# An Antibody Interface on a C1q Domain: What the Side Chains Do

## The site and the starting contacts

The target is a C1q domain-containing protein from Clupeocephala, a large group of bony fishes. The patch studied here poses a mixed chemical problem. Arginines, a lysine and a histidine give it positive charge, a phenylalanine and a proline form a greasy ridge, and loops rich in polar side chains and exposed backbone run alongside. A binder has to cover the grease, answer the charge and satisfy the polar groups all at once.

Every structure and every outcome below is a prediction model's opinion of the interface; nothing was measured at the bench.

Target sequence: MSEEKRRDEKRREEKRREEKRREEKRREENEVFYKIAFSASLSASGESKYTGPFNTEVTLKYTNVFVNTGNAYNSNTGIFTAPIRGVYTFRFSITGHGSDSSTGARLFKNGRHVVIAYCHQPTYSVSTTNGASLLLEVGDVVYVQLFPKSKIFDNGNFYNTFSGQLLFTV

Starting antibody Fv, heavy and light chains: VH: EVQLVESGGGLVQPGGSLRLSCAASGFTFSKHDMSWVRQAPGKGPEWVANINAQNGFTHYVDSVKGRFTISRDNAKNSLYLQMNSLRAEDTAVYYCARFVNEDSPSHYWGQGTLVTVSS VL: DIQMTQSPSSLSASVGDRVTVTCRASEFIVFFINWYQQKPGKAPKVLIYALDTLDSGVPSRFSGSGSGTDFTLTISSLQPEDFATYYCQQAMNPPYTFGQGTKLEIK

A model of the two together, with the target as the first chain:
Amino acid sequence: MSEEKRRDEKRREEKRREEKRREEKRREENEVFYKIAFSASLSASGESKYTGPFNTEVTLKYTNVFVNTGNAYNSNTGIFTAPIRGVYTFRFSITGHGSDSSTGARLFKNGRHVVIAYCHQPTYSVSTTNGASLLLEVGDVVYVQLFPKSKIFDNGNFYNTFSGQLLFTV
Amino acid sequence: EVQLVESGGGLVQPGGSLRLSCAASGFTFSKHDMSWVRQAPGKGPEWVANINAQNGFTHYVDSVKGRFTISRDNAKNSLYLQMNSLRAEDTAVYYCARFVNEDSPSHYWGQGTLVTVSS
Amino acid sequence: DIQMTQSPSSLSASVGDRVTVTCRASEFIVFFINWYQQKPGKAPKVLIYALDTLDSGVPSRFSGSGSGTDFTLTISSLQPEDFATYYCQQAMNPPYTFGQGTKLEIK
């Protein structure tokens, strides 16, 4: 067959390879934009500290930030705000010293209850953890609130944490 | 002193519209989730709608979704309920309510405004 | 939606009696139960929030208790001003549903 046909086939293959490279580069650039992860604890130091009890639910402000890639977590408010539509995963842990106060908190999405971490022991220390994966829209907020009359304990061991990350966009 | 004062109730025909207002004073309005609760004659209260303080996200009871819109104006310390496509079953006293928050240990309900939906 | 079922729907009692009103939720509720008192022609008044916390100015003869799905309002010694209708409400998740009410009448 003619050399002209061979040249045309070679050009088409080169265009396909170039399109694949451009698509891969766009995906890599998009992945950098969508790197969203945070992890934080309540206490920044070794000082022993209780949070609560309060007569109302109180949003927990996890001020000791281990990581906040994408800056979607606000340590001054304790609120995560989704910057992009996607499936995110969240986890929180709370710890109580035994008392007549319970150890309880719940995860919220936009003021709606998602999951609870709860225990009540009159003696010894107890820890409880829960989490969820959630489809979030841009501007959706996720946060943890301490139950009314619950009391939690922290020190330099970082017993009380809140973390989350984008798993994938949709 | 916390006060919640509703206004804008009245008589309206089915399919009509009405806008309720609630003037708030005596607290930092912008820090509180706010709700509308209604009570039909001879029945118990029914929570209608809520607006979140943090991001303005709204929740509605199913019977009013698509017809009612809750909104707030933090600069005017005011809460609103726009009610469209009104039905006879929307006849009720409508209360503006603030539930307890970490900044305030007390719930407050206004005195209500009557909405009557009748031919 | 979480449904709240109150019992009894009405109750007759004498001044000085100990009175209980119960509320059953269709789902487990932790702490997020409110109790209201309503007198004819007036707005509901919250008595108890967060399961067992008395609202400001509410007499100590009122108390709330319960866990799981079963919740109770108790009046330890009924007074003449306590004759009213009582409502429970779950405040756990929207819609924040109320019970249908318990009317407390003088015997």
């Amino acid at each position: 067959m003619s050399e002209e046909k061979r040249r045309d086939e070679k050009r088409r293959e080169e265009k396909r390879r170039e399109e694949k490279r451009r698509e891969e580069k766009r995906r890599e650039e998009n992945e950098v934009f969508y790197k969203i992860a945070f992890s934080a604890s309540l206490s920044a130091s070794g000082e022993s500290k209780y949070t609560g009890p309060f007569n109302t639910e109180v949003t927990l402000k996890y001020t000791n930030v281990f990581v906040n890639t994408g800056n979607a977590y606000n340590s001054n408010t304790g609120i995560f705000t989704a910057p992009i539509r996607g499936v995110y995963t969240f986890r929180f842990s709370i710890t109580g010293h035994g008392s007549d106060s319970s150890t309880g908190a719940r995860l919220f999405k936009n003021g709606r209850h998602v999951v609870i971490a709860y225990c009540h022991q009159p003696t010894y220390s107890v820890s409880t953890t829960n989490g969820a994966s959630l489809l979030l829209e841009v501007g959706d907020v996720v946060y943890v609130q301490l139950f009314p009359k619950s009391k939690i304990f922290d020190n330099g061991n970082f017993y009380n944490t809140f973390s989350g990350q984008l798993l994938f966009t949709v | 002193e916390v006060q919640l004062v509703e206004s804008g109730g009245g008589l309206v025909q089915p399919g009509g519209s009405l806008r309720l207002s609630c003037a708030a004073s005596g607290f930092t309005f912008s820090k509180h989730d706010m709700s509308w609760v209604r009570q039909a004659p001879g029945k118990g209260p029914e929570w209608v709608a809520n607006i979140n303080a943090q991001n303005g996200f709204t929740h509605y009871v199913d019977s009013v979704k698509g017809r009612f819109t809750i909104s707030r104006d933090n600069a005017k310390n005011s809460l609103y309920l726009q009610m469209n496509s009104l039905r006879a079953e929307d006849t009720a006293v409508y209360y503006c309510a603030r539930f307890v928050n970490e900044d305030s240990p007390s719930h407050y309900w206004g005195q209500g405004t009557l909405v009557t939906v009748s031919s | 939606d979480i449904q709240m079922t109150q019992s009894p729907s009405s109750l007759s009692a004498s001044v000085g009696d100990r009175v209980t009103v119960t509320c059953r939720a269709s789902e487990f509720i932790v702490f997020f139960i409110n109790w209201y008192q309503q007198k004819p022609g007036k707005a509901p008044k919250v008595l108890i929030y967060a399961l067992d916390t008395l609202d400001s100015g509410v007499p100590s003869r009122f108390s709330g208790s319960g866990s799981g799905t079963d919740f109770t309002l108790t009046i330890s010694s009924l007074q003449p001003e306590d004759f009213a209708t009582y409502y429970c409400q779950q405040a756990m998740n929207p819609p924040y549903t109320f019970g249908q009410g318990t009317k407390l009448e003088i015997k």

Binder residues carry the prefix H: or L:, and residues without a prefix belong to the target. Numbering runs sequentially along each chain, not by an antibody scheme.

In the starting model, the second heavy-chain loop (H2) lay over Asn110 and the strand residues Ile79 and Val141. The third (H3) met Thr56 and Val58. The light chain covered Phe147 and Pro148 with its first loop (L1), paired L:Asp52 with Lys149, and reached Arg106, Arg112 and His113 through its third loop (L3).

## H2, H3 and the L1 aromatics

The first variant combined H:Asn55→Asp + H:Val100→Ile + L:Phe31→Leu. H:Asn55 had hydrogen-bonded to Asn110 and rested on Val141, H:Val100 had touched Thr56, and L:Phe31 had covered Tyr118 and Phe147. The variant is expected to bind about as well as the start, which stayed the best design so far. H:Asp55 kept Val141 but lost the hydrogen bond, while H:Ile100 added Asn55 of the target and L:Leu31 exchanged Tyr118 for Pro148. Small gains and losses may simply have cancelled.

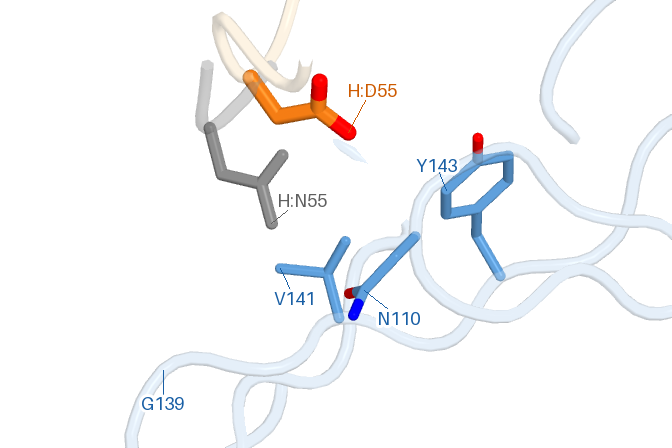
Close-up of H:Asn55→Asp, old side chain gray and new one orange, with target residues Asn110, Gly139, Val141 and Tyr143 in blue. These views use one predicted model apiece and draw its polar contacts as dashes; the text counts only contacts that most of the models share.

Next came H:Phe57→Leu + H:Glu102→Arg + L:Tyr49→Arg. H:Phe57 had sat against Asn110. H:Glu102 had rested on Val58, with its backbone hydrogen-bonded to Thr56, and L:Tyr49 had only grazed Asn55. This variant scores far below the best design so far and was set aside. The model could not place the new side chains reliably, so there are no contacts to explain the loss. The reversed charge at H:102 is one possible cause, the lost ring at H:57 another.

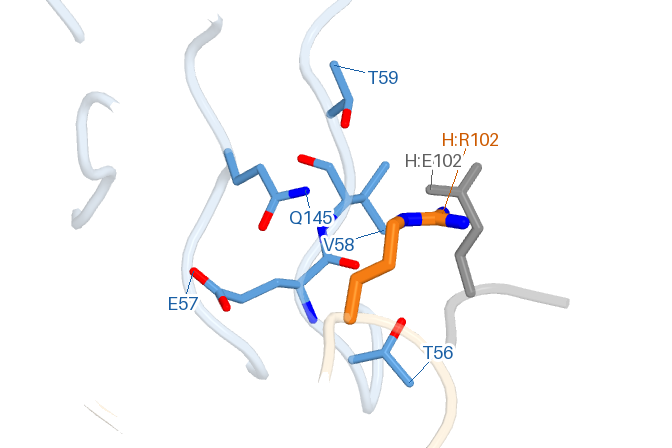
H:Glu102→Arg, with the variant laid onto the earlier design's pose, near target residues Thr56, Glu57, Val58, Thr59 and Gln145.

The third variant carried H:Asn101→Leu + L:Phe32→Asn + L:Tyr49→Trp. H:Asn101 had made only slight contact with Thr56, and L:Tyr49 little more with Asn55. L:Phe32 was the busy one, touching Glu57, Arg106, Phe147 and Pro148. A large predicted loss followed, and the start was kept. Again the model gave no trustworthy placement. A polar amide is probably a poor stand-in for an aromatic ring beside Phe147 and Pro148, though the other replacements may have contributed.

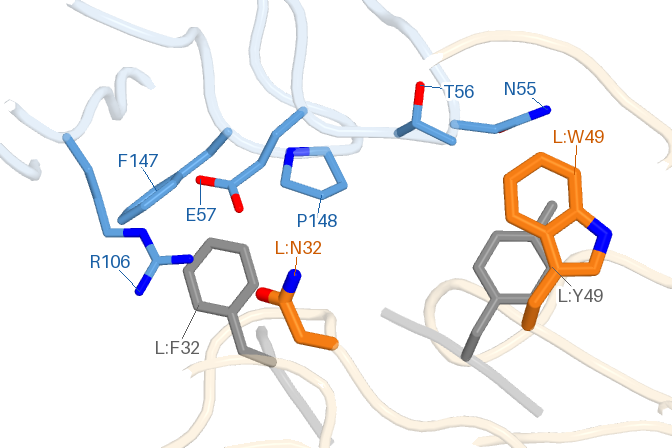
L:Phe32→Asn and L:Tyr49→Trp, with target residues Asn55, Thr56, Glu57, Arg106, Phe147 and Pro148.

L:Phe31→Trp + L:Thr53→Lys followed. L:Phe31 had covered Tyr118 and Phe147, while L:Thr53 had touched Asn55 and hydrogen-bonded to Lys149. The pair is expected to be a much weaker binder, so the start remained in place. No dependable pose came out, but a lysine at L:53 would bring positive charge toward Lys149, a likely source of repulsion.

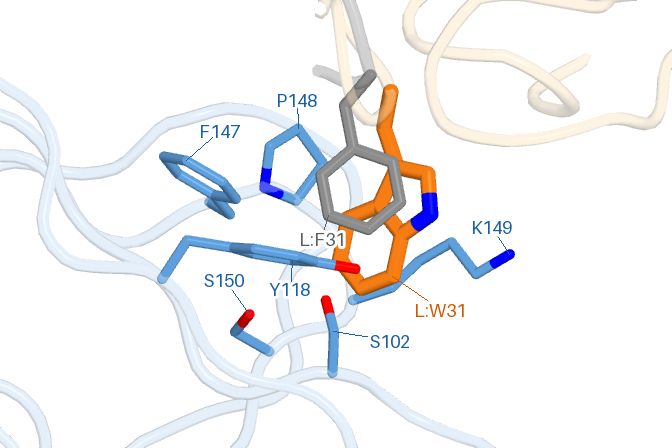
L:Phe31→Trp, with target residues Ser102, Tyr118, Phe147, Pro148, Lys149 and Ser150.

H:Glu102→Gln + L:Tyr49→Arg returned to two positions already seen, with the old contacts at Val58, Thr56 and Asn55 unchanged. The predicted binding was level with the start, which was retained. H:Gln102 stayed on Val58 and gave up the backbone bond to Thr56, but its side chain hydrogen-bonded to the backbone of Thr59. One polar contact seems to have replaced another. L:Arg49 still only brushed Asn55, which makes it an unlikely sole cause of the earlier loss in which it took part.

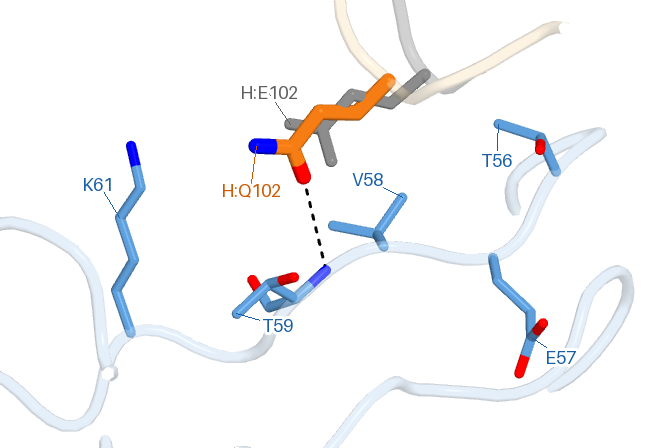
H:Glu102→Gln, with target residues Thr56, Glu57, Val58, Thr59 and Lys61.

L:Phe31→Leu + L:Phe32→Thr + L:Tyr49→Ala trimmed three light-chain rings at once: one on Tyr118 and Phe147, one on Glu57, Arg106, Phe147 and Pro148, and one at the margin near Asn55. The variant is expected to hurt binding badly and was not carried forward. Its side chains had no reliable placement. Since L:Leu31 had already appeared in a variant that held level, the smaller, more polar L:Thr32 is a stronger suspect, with L:Ala49 not excluded.

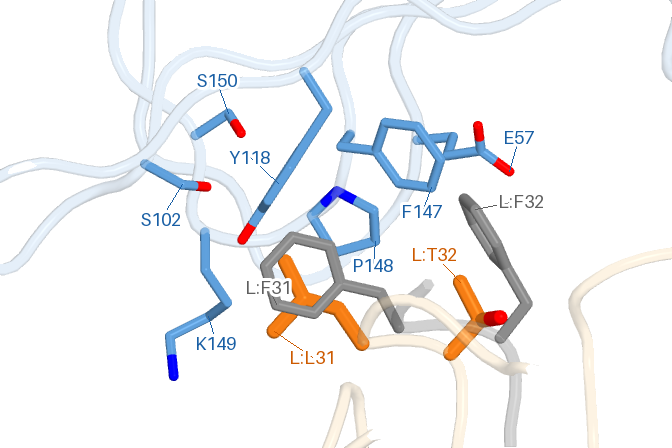
L:Phe32→Thr and L:Phe31→Leu, with target residues Glu57, Ser102, Tyr118, Phe147, Pro148, Lys149 and Ser150.

## The L3 loop and the H2 face

The next variant joined H:Asn55→Ser + L:Met92→Trp + L:Asn93→Asp. H:Asn55 had its bond to Asn110 and its contact with Val141. L:Met92 had touched His113, with a backbone hydrogen bond to Arg106. L:Asn93 had lain on Arg112 and His113 and hydrogen-bonded to the backbone of His113. The model predicted a clear gain, and all three replacements were carried forward. L:Trp92 kept its backbone bond and spread over Arg106, His113, Ile116 and Phe147, while L:Asp93 formed a salt bridge with Arg112. H:Ser55 lost its hydrogen bond and kept only a light touch on Val141. The wider aromatic surface and the new charge pair plausibly outweighed that, though the replacements were not separated.

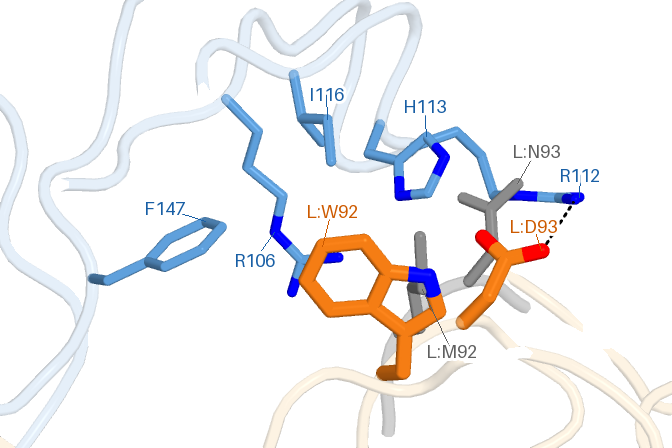
L:Met92→Trp and L:Asn93→Asp, with target residues Arg106, Arg112, His113, Ile116 and Phe147.

On that design, H:Asn52→Leu + H:Gln54→Val + H:Phe57→Tyr changed the H2 face. H:Asn52 had barely reached Tyr143, H:Gln54 had rested on Ile79, and H:Phe57 had touched Asn110 and Val141. The variant scores above its parent and became the best design so far. H:Leu52 now lay on Asn110 and Gly111, H:Val54 touched both Ile79 and Val141, and H:Tyr57 held Asn110 but left Val141. Greasy side chains likely suit this stretch better than the amides did, although the three came as a set.

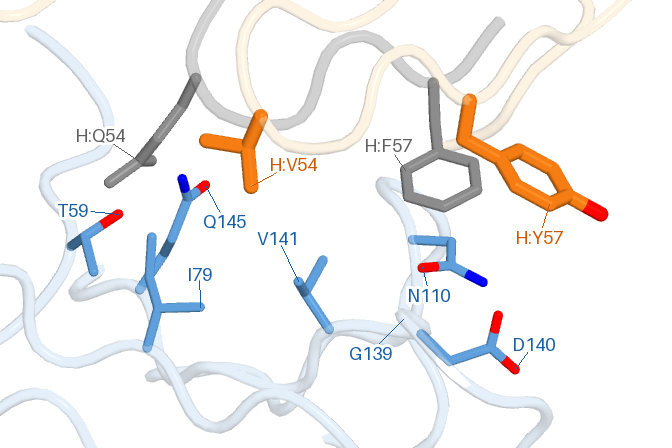
H:Phe57→Tyr and H:Gln54→Val, with target residues Thr59, Ile79, Asn110, Gly139, Asp140, Val141 and Gln145.

## The Phe147 ridge and the charged edge

H:Leu52→Lys + L:Phe31→Gly + L:Phe32→Asn was tried next. H:Leu52 had covered Asn110 and Gly111, L:Phe31 had covered Phe147, Pro148 and Lys149, and L:Phe32 still spanned Glu57, Arg106, Phe147 and Pro148. The predicted loss was large, and the parent stayed. H:Lys52 kept only Gly111, L:Gly31 had no lasting contact, and L:Asn32 merely skimmed Glu57 and Pro148. Most of the cover over the ridge had gone, which fits the result without assigning it to one position.

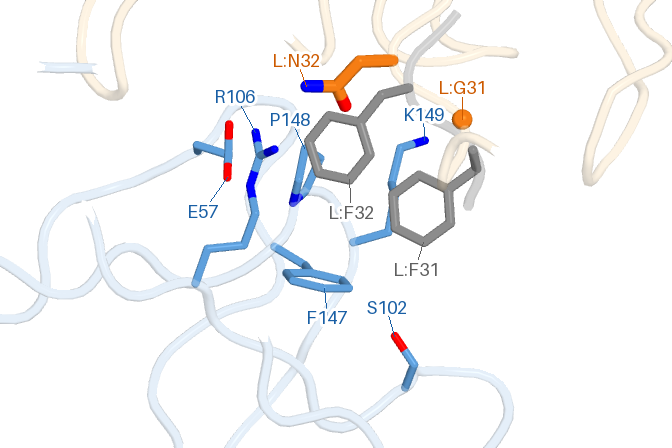
L:Phe32→Asn and L:Phe31→Gly, with target residues Glu57, Ser102, Arg106, Phe147, Pro148 and Lys149.

H:Glu102→Ser + L:Pro94→Asp came after. H:Glu102 had rested on Val58, and L:Pro94 had made a backbone hydrogen bond to Arg112. This variant is expected to be a far weaker binder and was dropped. H:Ser102 left Val58 and just met Glu57. L:Asp94 did form a salt bridge with Arg112, but L:Asp93 lost its own. A second acid here seems to have taken over an existing charge pair rather than added one.

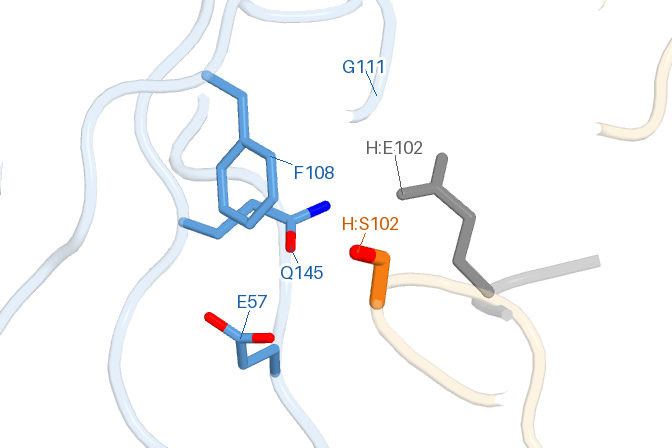
H:Glu102→Ser, with the old binder laid onto the new pose, near target residues Glu57, Phe108, Gly111 and Gln145.

In H:Tyr57→Gln + L:Phe32→Trp + L:Asp52→Asn, the old residues had touched Asn110, spanned Glu57 to Pro148, and paired in a salt bridge with Lys149, respectively. The variant scores far below the best design so far, which was retained. The model offered no firm pose. L:Asn52 has no charge with which to answer Lys149, a probable cost, but the other two changes may matter as much.

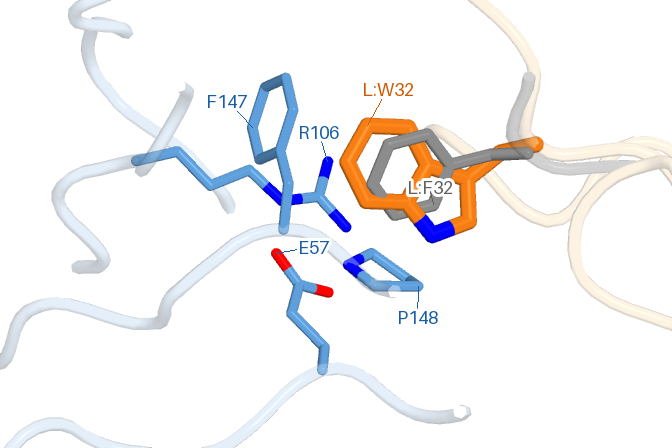
L:Phe32→Trp, with target residues Glu57, Arg106, Phe147 and Pro148.

H:Tyr57→Trp + L:Phe31→Tyr + L:Phe32→Val revisited three contact positions: H:Tyr57 on Asn110, L:Phe31 on Phe147, Pro148 and Lys149, and L:Phe32 on its four neighbors. It too is expected to hurt severely, and nothing was carried forward. H:Trp57 kept Asn110 and L:Tyr31 kept Phe147 and Pro148, but L:Val32 held only Pro148. The smaller side chain probably could not span the surface that the ring had covered. Elsewhere, H:Lys65 came near Arg112, an unfavorable pairing of like charges.

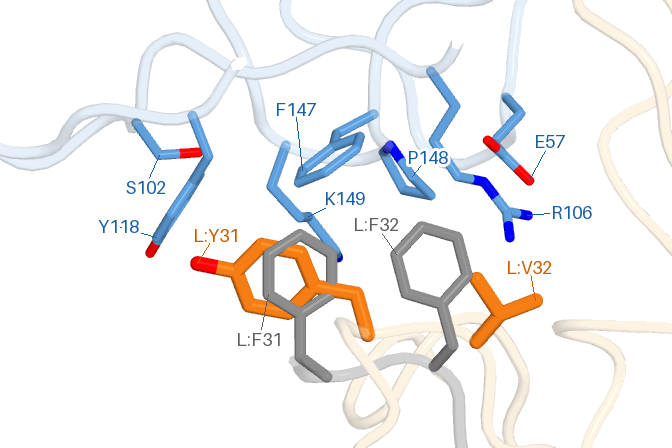
L:Phe31→Tyr and L:Phe32→Val, with target residues Glu57, Ser102, Arg106, Tyr118, Phe147, Pro148 and Lys149.

## H2, L1 and L3 together

H:Ser55→Asn + L:Phe31→Ile put the starting residue back at H:55. H:Ser55 had touched Val141 alone, and L:Phe31 had covered Phe147, Pro148 and Lys149. A predicted gain made this the best design so far. H:Asn55 hydrogen-bonded to Asn110 and to the backbone of Gly139 while keeping Val141. L:Ile31 stayed on Pro148 and Lys149 but left Phe147. The recovered polar contacts are the likelier source of the gain, though the share due to L:Ile31 is unknown.

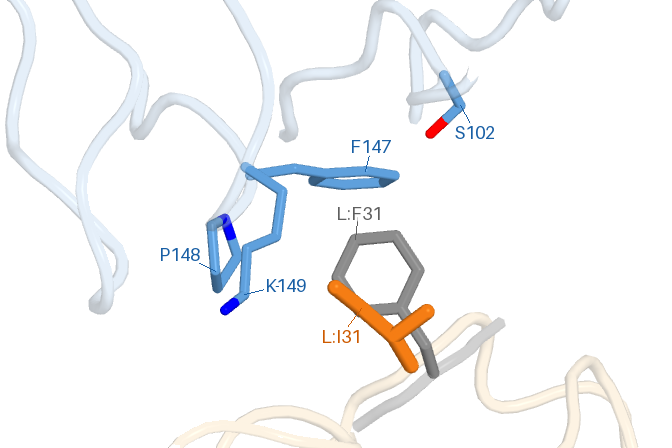
L:Phe31→Ile, with target residues Ser102, Phe147, Pro148 and Lys149.

H:Asn101→Tyr + L:Trp92→Glu followed. H:Asn101 had skimmed Thr56. L:Trp92 had lain across Arg106, His113, Ile116 and Phe147, with its backbone bonded to Arg106. The model predicted a large loss, so the parent held its place. H:Tyr101 found only glancing contacts with Thr56, Thr59 and Gln145, and L:Glu92 kept nothing but the backbone bond. A charged, non-aromatic side chain probably cannot replace tryptophan's cover over Ile116 and Phe147.

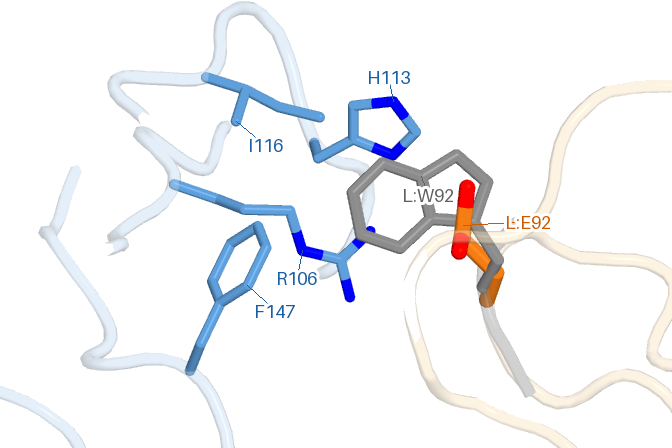
L:Trp92→Glu, with target residues Arg106, His113, Ile116 and Phe147.

H:Asn55→Val + L:Thr53→Trp then altered two hydrogen-bonding residues. H:Asn55 had bonded to Asn110 and the Gly139 backbone and rested on Val141, while L:Thr53 had touched Asn55 and bonded to Lys149. The variant is expected to be a weaker binder, by a plain margin, and was not kept. H:Val55 retained Val141 and L:Trp53 retained Asn55, but all three hydrogen bonds were gone. Neither new side chain can readily make up for them, and H:Leu52 also lost its contacts.

## The H3 contact and the light-chain rim

H:Glu102→Val + L:Ile31→Gly + L:Thr53→His was next. H:Glu102 had rested on Val58, with hydrogen bonds from its backbone to Thr56 and from its side chain to the backbone of Thr59. L:Ile31 had covered Pro148 and Lys149, and L:Thr53 had its contacts with Asn55 and Lys149. The variant scores clearly below its parent, which was kept. H:Val102 held Val58 and the Thr56 bond and added Phe54, but lost Thr59. L:Gly31 touched nothing steadily, and L:His53 bonded to Asn55 instead of Lys149. Lost polar contacts and a bare L:31 may both have counted.

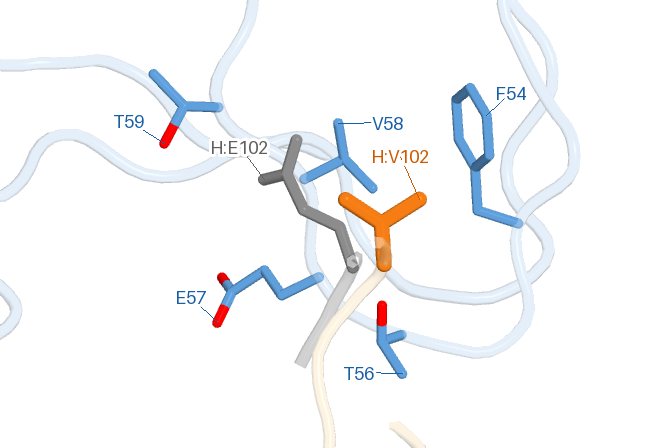
H:Glu102→Val, with target residues Phe54, Thr56, Glu57, Val58 and Thr59.

H:Glu102→Leu + L:Ile31→Val + L:Tyr96→Asn worked on much the same ground, with L:Tyr96 having only brushed Gly111. A large loss was predicted, and the parent stayed. H:Leu102 and L:Asn96 had no steady contact, and L:Val31 just reached Pro148. H:Leu102 cannot form the side-chain hydrogen bond that glutamate made, but the contacts do not show why it lost Val58 when valine had held it.

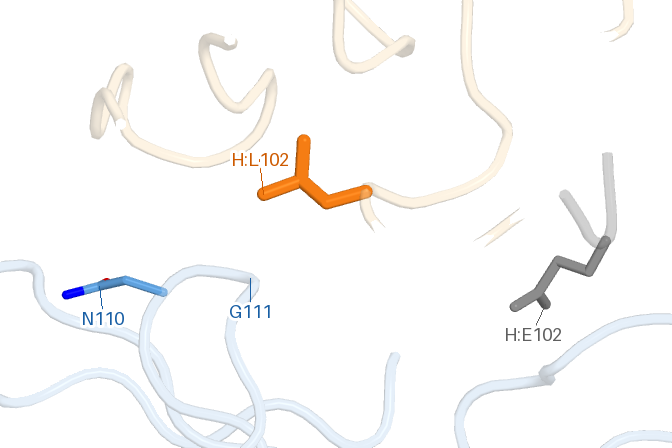
H:Glu102→Leu, with the old binder laid onto the new pose, near target residues Asn110 and Gly111.

## The whole interface

The overall best was the design that restored H:Asn55 and introduced L:Ile31. It also carries H:Leu52, H:Val54, H:Tyr57, L:Trp92 and L:Asp93, and it is predicted to bind far better than the start.

Final antibody Fv, heavy and light chains: VH: EVQLVESGGGLVQPGGSLRLSCAASGFTFSKHDMSWVRQAPGKGPEWVANILAVNGYTHYVDSVKGRFTISRDNAKNSLYLQMNSLRAEDTAVYYCARFVNEDSPSHYWGQGTLVTVSS VL: DIQMTQSPSSLSASVGDRVTVTCRASEFIVIFINWYQQKPGKAPKVLIYALDTLDSGVPSRFSGSGSGTDFTLTISSLQPEDFATYYCQQAWDPPYTFGQGTKLEIK

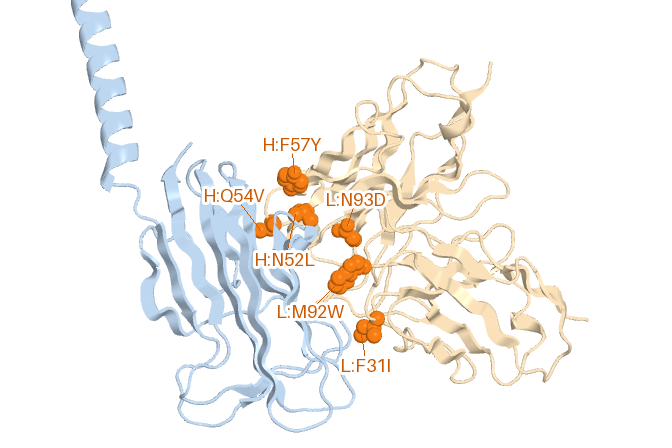
The whole final complex, target pale blue and binder pale orange, with the side chains that differ from the start shown as orange spheres.

## What this target wants from a binder

The predictions favor an aromatic ring at L:32, and specifically phenylalanine. Asparagine, threonine, valine and tryptophan all appeared there only in variants with large predicted losses, though always with other changes. L:92 favors a broad aromatic over Arg106, His113, Ile116 and Phe147; the glutamate variant fell far behind.

Acids suit the positive edge when each has its own partner: L:Asp93 with Arg112, and L:Asp52 with Lys149. Adding another acid at L:94 did not help in the one combination tried. At L:53, threonine outlasted lysine, tryptophan and histidine, so a small side chain that can hydrogen-bond to Lys149 looks the safest choice.

On the heavy chain, H:55 favors asparagine, which can bond to Asn110 and Gly139 while touching Val141. Serine was tolerated in a winning set, and aspartate in one that held level. Greasy side chains at H:52 and H:54 came in with a gain, and a lysine at H:52 with a loss. Tyrosine is the favored residue at H:57, while leucine, glutamine and tryptophan appeared only in losing sets. H:102 favors glutamate, with glutamine an apparent equal in the starting design; arginine, serine, valine and leucine all sat in weaker variants.

L:31 is harder to read. Isoleucine is in the best design and leucine once held level, while glycine, which leaves the ridge bare, appeared only in losing sets. Because nearly every lesson comes from combined replacements, single changes at L:31, L:32 and H:102 would be the most informative next tests.